# Fitting a nanobody to the chaperone Tir

How does a binder cover greasy side chains while satisfying the polar groups among them? This site on the molecular chaperone Tir, from Burkholderiaceae, poses that problem: its helices and loops mix isoleucine, leucine and phenylalanine with glutamines and charged residues.

Target sequence: MNVSKGFKDAFDRLIGEFGASIGIPDLEFDEDGLCHIRIDDSYPITFRRDDERYRLSTIGLISDSLPASLDSDFVHDILVANIAPLREDGPAIGVEPTSGTVVLYRNVPLSNLDMHSFQQMLGNFIELQKSWVDRFLEQPFRAV

Starting nanobody: EVQLVESGGGLVQAGGSLRLSCVASGITDKYFLIAWYRQPPGNERDWVATIFGSFINLADSVKGRFTVSRDNAKNTLYLQMNSLEPEDTATYYCWDEQDEIWGQGTLVTVSS

Predicted structure:
């Protein structure tokens, strides 16, 4: 649409207002519809706007790769952890098939998001992301 | 109802320190974002710092000199200001992003 900042849609308003509130006044989606941030300089999060489905995707890095050897109880816990989110559109953990990265992701209809609900969604998302990062770091030494 | 009350402002010599408080009442959400802004005399409000859960960010102009902390038991946010400069003179406000509510402000004057 317009390249100027004079026209903003609901995606742009949400991300722009959030960015301003955390001291990033030019926070915006790039031309691929992606917006990248880092929490505590250690937890990468990407927001993706989906105009066709009118939803916001939140994607958090957990690990650069899937460990070559995982404890079977840990694999079981990962699988169990994804059941409840399927019913509630909550955050789920998976492996991005092209890159092999382990990510936490969540899709939320933009119609369900204002600044209040966005803050609650993101706060919960960050808490889970940090928890999974810690659990993956605690896995036994691994060789790829 | 959400209310924010700032305190701790005053007159201080350059190089000195002050600790500002923002007492928040009426907030019931688990994850809420509070920011510190300041308005120098005759100027617009400038962002200073934000706390959101464990996430903290500070304006470049105050990094290394200011810190933010929270006491959840008292529903209080603190802005610790060290190595104060005359350019830090401003009315300091806390801001609740989700409720769009400002506090009344507390004046900080840094004399040279």
């Amino acid at each position: 649409m317009n390249v100027s900042k004079g026209f903003k849609d609901a995606f742009d308003r949400l991300i722009g207002e959030f960015g301003a509130s955390i001291g990033i006044p030019d926070l915006e989606f790039d031309e691929d519809g992606l917006c990248h941030i880092r929490i505590d300089d250690s937890y990468p999060i990407t927001f993706r706007r989906d105009d066709e489905r009118y939803r916001l995707s939140t994607i958090g890095l957990i690990s650069d790769s899937l460990p070559a050897s995982l404890d079977s109880d840990f694999v079981h816990d990962i699988l169990v952890a994804n059941i409840a989110p399927l019913r509630e559109d909550g955050p789920a953990i998976g492996v991005e098939p092209t890159s092999g990265t382990v990510v936490l992701y969540r899709n939320v209809p933009l119609s369900n998001l204002d600044m209040h609900s966005f803050q609650q969604m993101l706060g919960n998302f960050i808490e889970l992301q940090k928890s999974w990062v810690d659990r993956f770091l605690e896995q036994p030494f691994r060789a790829v | 109802e959400v209310q924010l009350v700032e305190s701790g402002g005053g007159l201080v010599q350059a190089g000195g320190s002050l600790r500002l408080s923002c007492v928040a009442s009426g907030i019931t959400d688990k994850y809420f974002l509070i920011a510190w802004y300041r308005q120098p005399p005759g100027n617009e409000r400038d962002w200073v710092a934000t706390i959101f859960g464990s996430f903290i960010n500070l304006a470049d102009s105050v990094k290394g000199r200011f810190t933010v902390s929270r006491d959840n038991a008292k529903n209080t946010l603190y802005l610790q200001m060290n190595s104060l400069e005359p350019e830090d003179t401003a009315t300091y406000y806390c801001w609740d992003e989700q409720d769009e509510i400002w506090g009344q402000g507390t004046l900080v004057t840094v004399s040279s």

Every structure and binding effect described here is predicted by computation, not measured. Numbering is sequential along each chain, not an antibody scheme. All replacements are in the nanobody's binding loops (CDRs). Each design modifies the baseline, the best so far, and is carried forward only if it outperforms it.

## F32L and E97D

Problem. Phe32 in CDR1 grazes target Gln119 and Gln120. Glu97 in CDR3 rests on target Ser21 and Met115, near the like-charged Glu17. What do F32L and E97D do?

Solution. The design outperforms the start in silico and becomes the baseline. Leu32 has no steady contact, while Asp97 hydrogen-bonds to target Ser21 and Gln119. The shorter acid may ease repulsion, though neither replacement is tested alone.

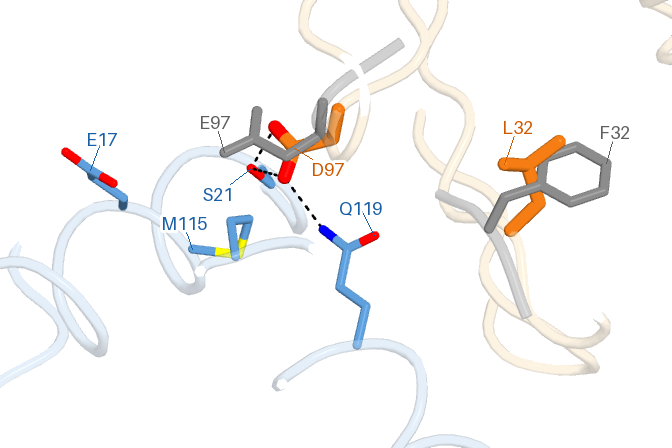
E97D and F32L near target Glu17, Ser21, Met115 and Gln119, with old side chains gray, new ones orange and target residues blue. Dashes in these pictures mark polar contacts in a single prediction; a bond that most other predictions lack is treated as absent in the text.

## K30L and F55L

Problem. Lys30 in CDR1 forms a salt bridge with target Glu127, and Phe55 in CDR2 lies against target Ile22 and Ile39. How do two leucines fare?

Solution. They underperform badly in silico, yielding no reliable pose. Leucine cannot form a salt bridge, but either replacement could be responsible.

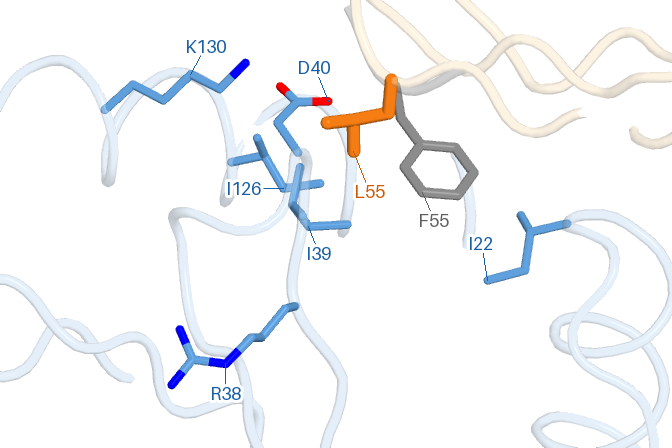
F55L overlaid on the earlier pose, near target Ile22 and Ile39.

## G53S

Problem. Gly53 in CDR2 has no steady contact. What does a serine change?

Solution. G53S outperforms the baseline in silico and is kept. Serine only brushes target Ile126, but binder Phe52 now reaches target Phe18, and binder Asn57 hydrogen-bonds to the target's Gly23 backbone. Being less flexible than glycine, serine may steady the loop.

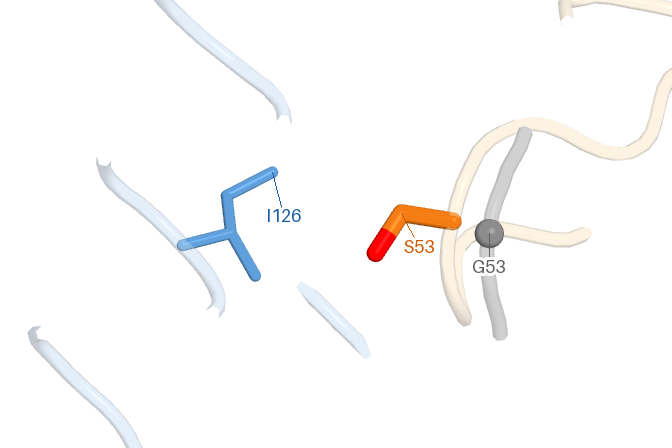
G53S beside target Ile126.

## Y31K and S53N

Problem. Tyr31 in CDR1 covers target Gln120, Gly123 and Asn124 and hydrogen-bonds to Glu127. Ser53 skims target Ile126. What follows from Y31K and S53N?

Solution. In silico, the pair underperforms by a wide margin. Asn53 hydrogen-bonds to target Gly123 and Glu127, but Lys31 finds no lasting partner and binder Asp29 loses its contacts. Lysine probably cannot replace a flat ring against this helix.

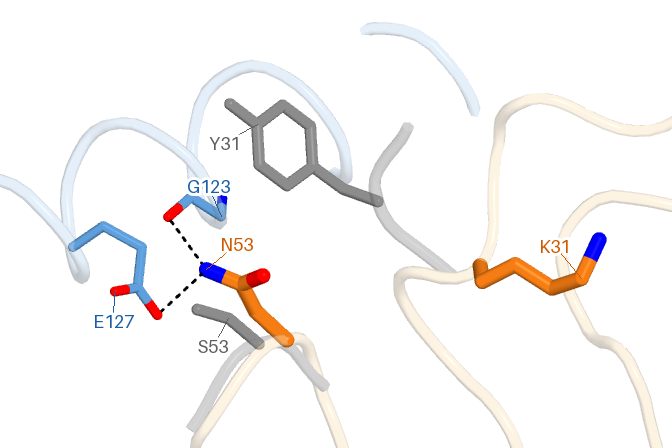
Y31K and S53N near target Gly123 and Glu127, with the old binder overlaid on the new pose.

## L33T and F55Y

Problem. Leu33 in CDR1 touches target Phe18, Ser21 and Gln119, and Phe55 touches target Ile22 and Ile39. How do the more polar L33T and F55Y compare?

Solution. The design greatly underperforms in silico. Tyr55 keeps the same partners. Thr33 hydrogen-bonds to target Gln119 but leaves Phe18, and binder Thr50 and Asp97 lose hydrogen bonds. Reduced hydrophobic cover is a plausible cause.

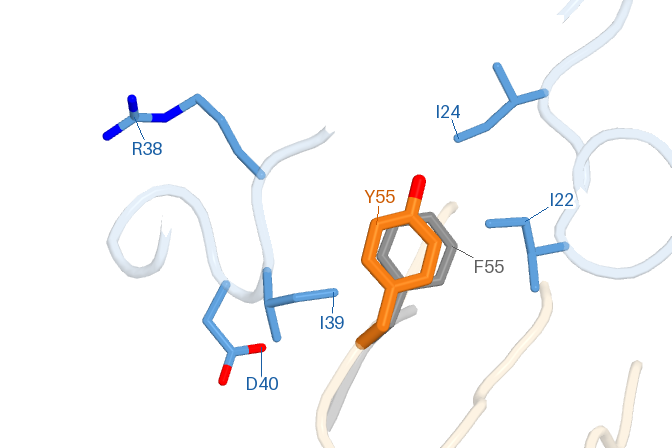
F55Y near target Ile22, Ile39 and Asp40.

## T50V, S53M and S54Y

Problem. In CDR2, Thr50 hydrogen-bonds to the target's Ser21 backbone, Ser53 grazes target Ile126, and Ser54 hydrogen-bonds to target Asp40 and Lys130. What happens with valine, methionine and tyrosine, respectively?

Solution. The trio underperforms severely in silico, with no dependable pose. Valine lacks threonine's hydroxyl, and the larger residues may crowd the loop.

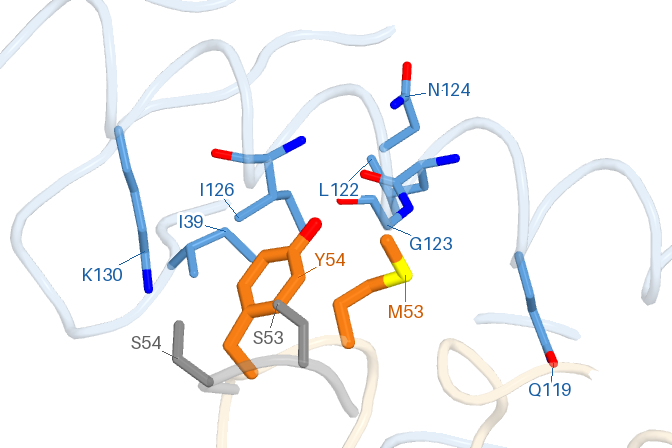
S54Y and S53M overlaid on the earlier pose, near target Gly123, Ile126 and Lys130.

## F52L, Q98D and E100K

Problem. Phe52 in CDR2 contacts target Phe18, Gln119 and Leu122. In CDR3, Gln98 touches target His116 and hydrogen-bonds to Gln119 and Gln120, while Glu100 has no steady partner. How does this combination fare?

Solution. It outperforms in silico, giving a new baseline. Leu52 settles against target Leu122, Gly123 and Ile126, Asp98 hydrogen-bonds to target His116, and Lys100 forms a salt bridge with target Glu17. Any of these may help, even as binder Lys30 loses its own salt bridge.

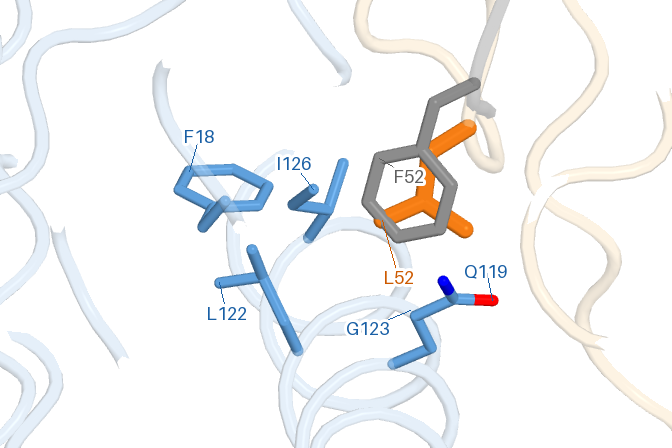
F52L near target Phe18, Leu122, Gly123 and Ile126.

## L33I, S54R and D98T

Problem. Leu33 meets target Ser21 and Gln119, Ser54 touches target Lys130, and Asp98 hydrogen-bonds to target His116. What do isoleucine, arginine and threonine do here?

Solution. The design falls far short, underperforming in silico without a trustworthy pose. Arginine may repel target Lys130, and isoleucine branches differently from leucine, but the cause is unresolved.

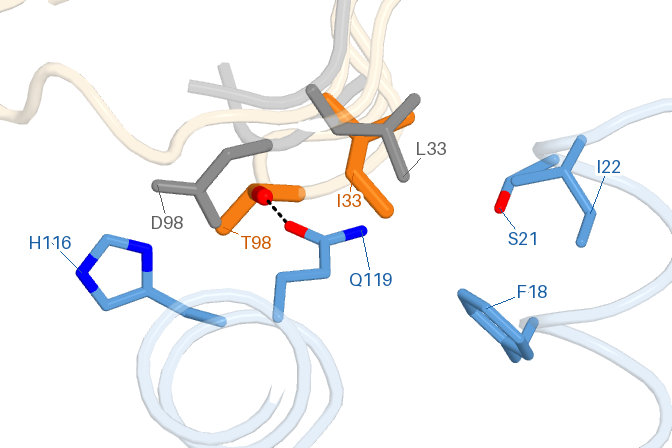
L33I and D98T near target Phe18, Ser21, His116 and Gln119.

## S53Y, N57I and K100Y

Problem. Ser53 sits against target Gly123 and Ile126, Asn57 in CDR2 hydrogen-bonds to the target's Ile22 backbone, and Lys100 pairs with target Glu17. What comes of these replacements?

Solution. Together they underperform heavily in silico, and no convincing pose emerges. Isoleucine cannot make asparagine's hydrogen bond, Tyr100 lacks the charge, and Tyr53 may be too bulky.

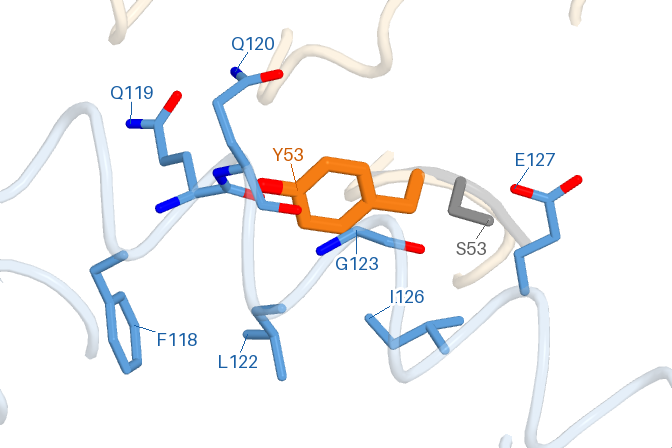
S53Y overlaid on the earlier pose, near target Gly123, Ile126 and Glu127.

## S53G and N57G

Problem. Ser53 contacts target Gly123 and Ile126, while Asn57 binds the target's Ile22 backbone and touches Ile39. What if both become glycine?

Solution. In silico the design underperforms sharply, and its placement is uncertain. Removing both side chains may loosen CDR2 as well as sacrificing a hydrogen bond.

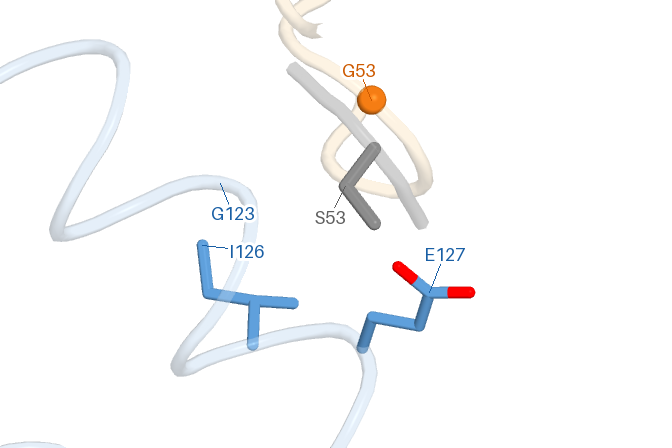
S53G near target Gly123, Ile126 and Glu127.

## S53K

Problem. Ser53 rests on target Gly123 and Ile126, close to the acidic Glu127. How does lysine compare?

Solution. S53K underperforms the baseline by far in silico. Lysine touches target Gly123 and Glu127 and hydrogen-bonds to Asn124, but binder Tyr31 loses its backbone hydrogen bond to target Gln120 and its contact with Gly123. The long side chain seems to displace this neighbor.

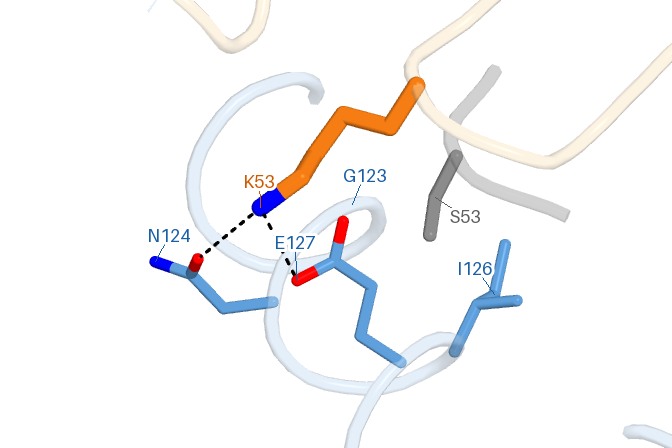
S53K near target Gly123, Asn124, Ile126 and Glu127.

## F55L and D99R

Problem. Phe55 now contacts target Ile22, Ile37, Ile39, Ser42 and Ile126. Asp99 in CDR3 has no steady contact. What is the effect of F55L with D99R?

Solution. This design outperforms the baseline in silico and succeeds it. Leu55 retains target Ile39 and Ile126, Arg99 has no lasting partner, and binder Leu33 regains target Phe18. These contacts do not clearly explain the gain. Leu55 is evidently tolerated here, which hints that K30L drove the earlier loss, although the baseline has since changed.

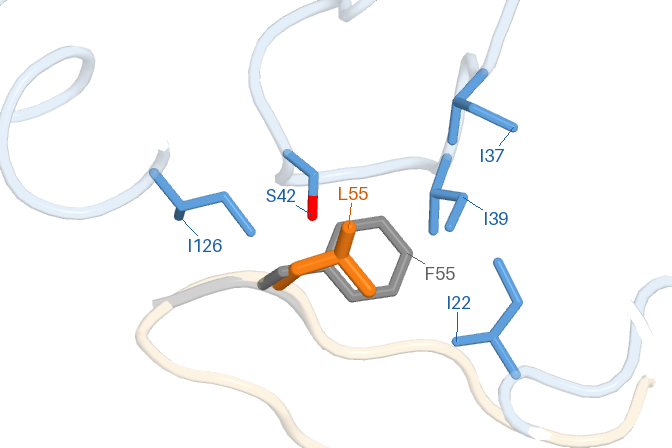
F55L near target Ile22, Ile39 and Ile126.

## S53G, L58Y and D98S

Problem. Ser53 touches target Gly123 and Ile126, Leu58 in CDR2 has no steady contact, and Asp98 hydrogen-bonds to target His116. How do glycine, tyrosine and serine fare?

Solution. The design roughly ties in silico, so the baseline stands. Gly53 and Tyr58 make no lasting contact, and Ser98 touches target His116 without the hydrogen bond. Neither Ser53 nor Asp98 appears indispensable, though effects may offset.

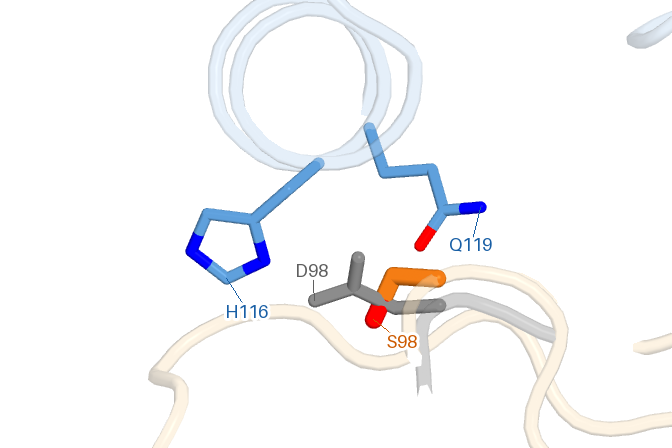
D98S near target His116 and Gln119.

## K30P, Y31L and S53A

Problem. Lys30 grazes target Gln120 and Glu127. Tyr31 spans target Gln120, Gly123, Asn124 and Glu127, anchored by hydrogen bonds. Ser53 meets target Gly123 and Ile126. What do these replacements bring?

Solution. They underperform in silico. Ala53 keeps serine's partners and adds target Glu127, but Pro30 and Leu31 have no steady contact. Losing the tyrosine's ring and hydroxyl is the likeliest cost.

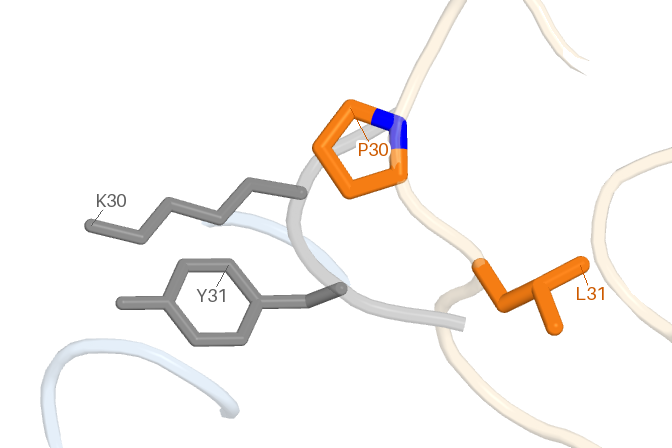
Y31L and K30P, with the old binder overlaid on the new pose.

## L33S and I56V

Problem. Leu33 covers target Phe18, Ser21 and Gln119, while Ile56 in CDR2 skims target Ile39, Asp40 and Ser42. What happens when both shrink, to serine and valine?

Solution. The result underperforms greatly in silico. Val56 still skims the target, but Ser33 only brushes target Gln119, and binder Asp97 loses its hydrogen bond to that residue. As with threonine, a small polar residue at 33 probably leaves a gap.

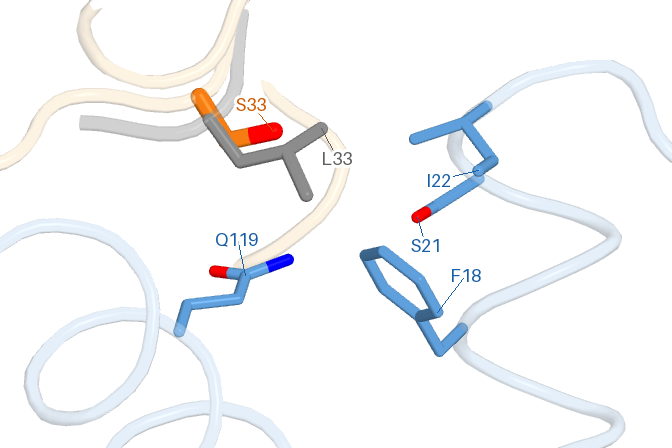
L33S near target Phe18, Ser21 and Gln119.

## L52F and N57M

Problem. Leu52 lies against target Leu122, Gly123 and Ile126. Asn57 hydrogen-bonds to the target's Ile22 backbone and touches Ile39. How do L52F and N57M compare?

Solution. In silico, they underperform by a large margin. Phe52 keeps leucine's partners and adds target Gln119, while Met57 merely grazes target Ile22 and Arg38. The missing hydrogen bond is the likelier cause, since every design replacing Asn57 fares poorly, though none isolates it.

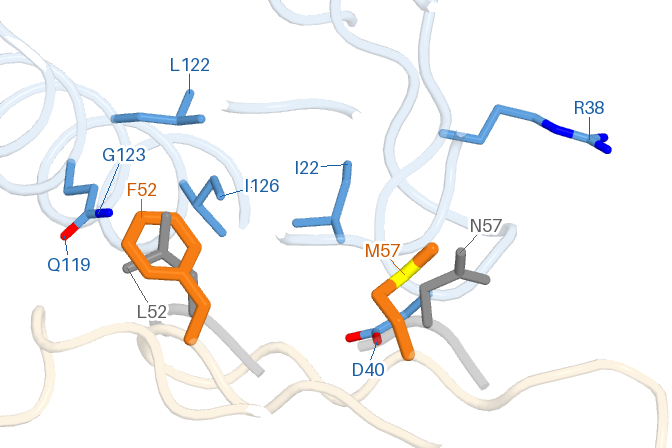
L52F and N57M near target Ile22, Arg38, Leu122 and Ile126.

## What this target wants

The best design carries F32L, F52L, G53S, F55L, E97D, Q98D, D99R and E100K. It far outperforms the start in silico, and its interface is predicted with confidence.

Final sequence: EVQLVESGGGLVQAGGSLRLSCVASGITDKYLLIAWYRQPPGNERDWVATILSSLINLADSVKGRFTVSRDNAKNTLYLQMNSLEPEDTATYYCWDDDRKIWGQGTLVTVSS

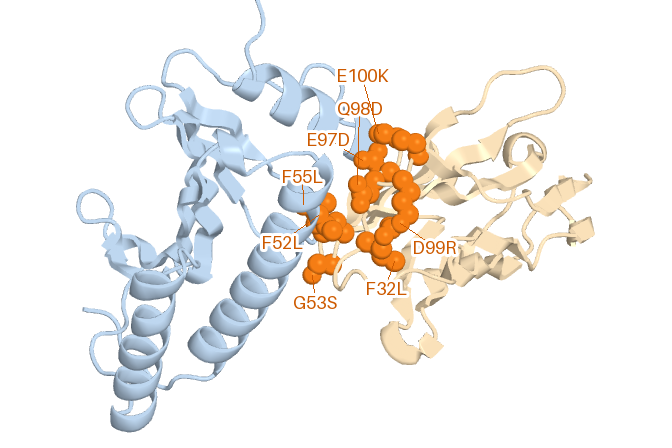
The final complex, with the target pale blue, the binder pale orange and side chains that differ from the start as orange spheres.

The predictions favor a hydrophobic center: binder Leu33 against target Phe18, Leu52 against target Leu122 and Ile126, Leu55 against target Ile39, and framework Trp47 over target Ile22 and Gly23. Around it, they favor binder Tyr31 along the target helix from Gln120 to Glu127, and polar Thr50 and Asn57 hydrogen-bonding to the target backbone at Ser21 and Ile22. Short acids at binder positions 97 and 98 suit target Gln119 and His116, though 98 appears more forgiving.

Binder position 53, facing target Gly123, does best with a small residue such as serine. The predictions argue against bulk there and, less directly because those replacements come in groups, against small polar residues at 33 or giving up Tyr31 or Asn57.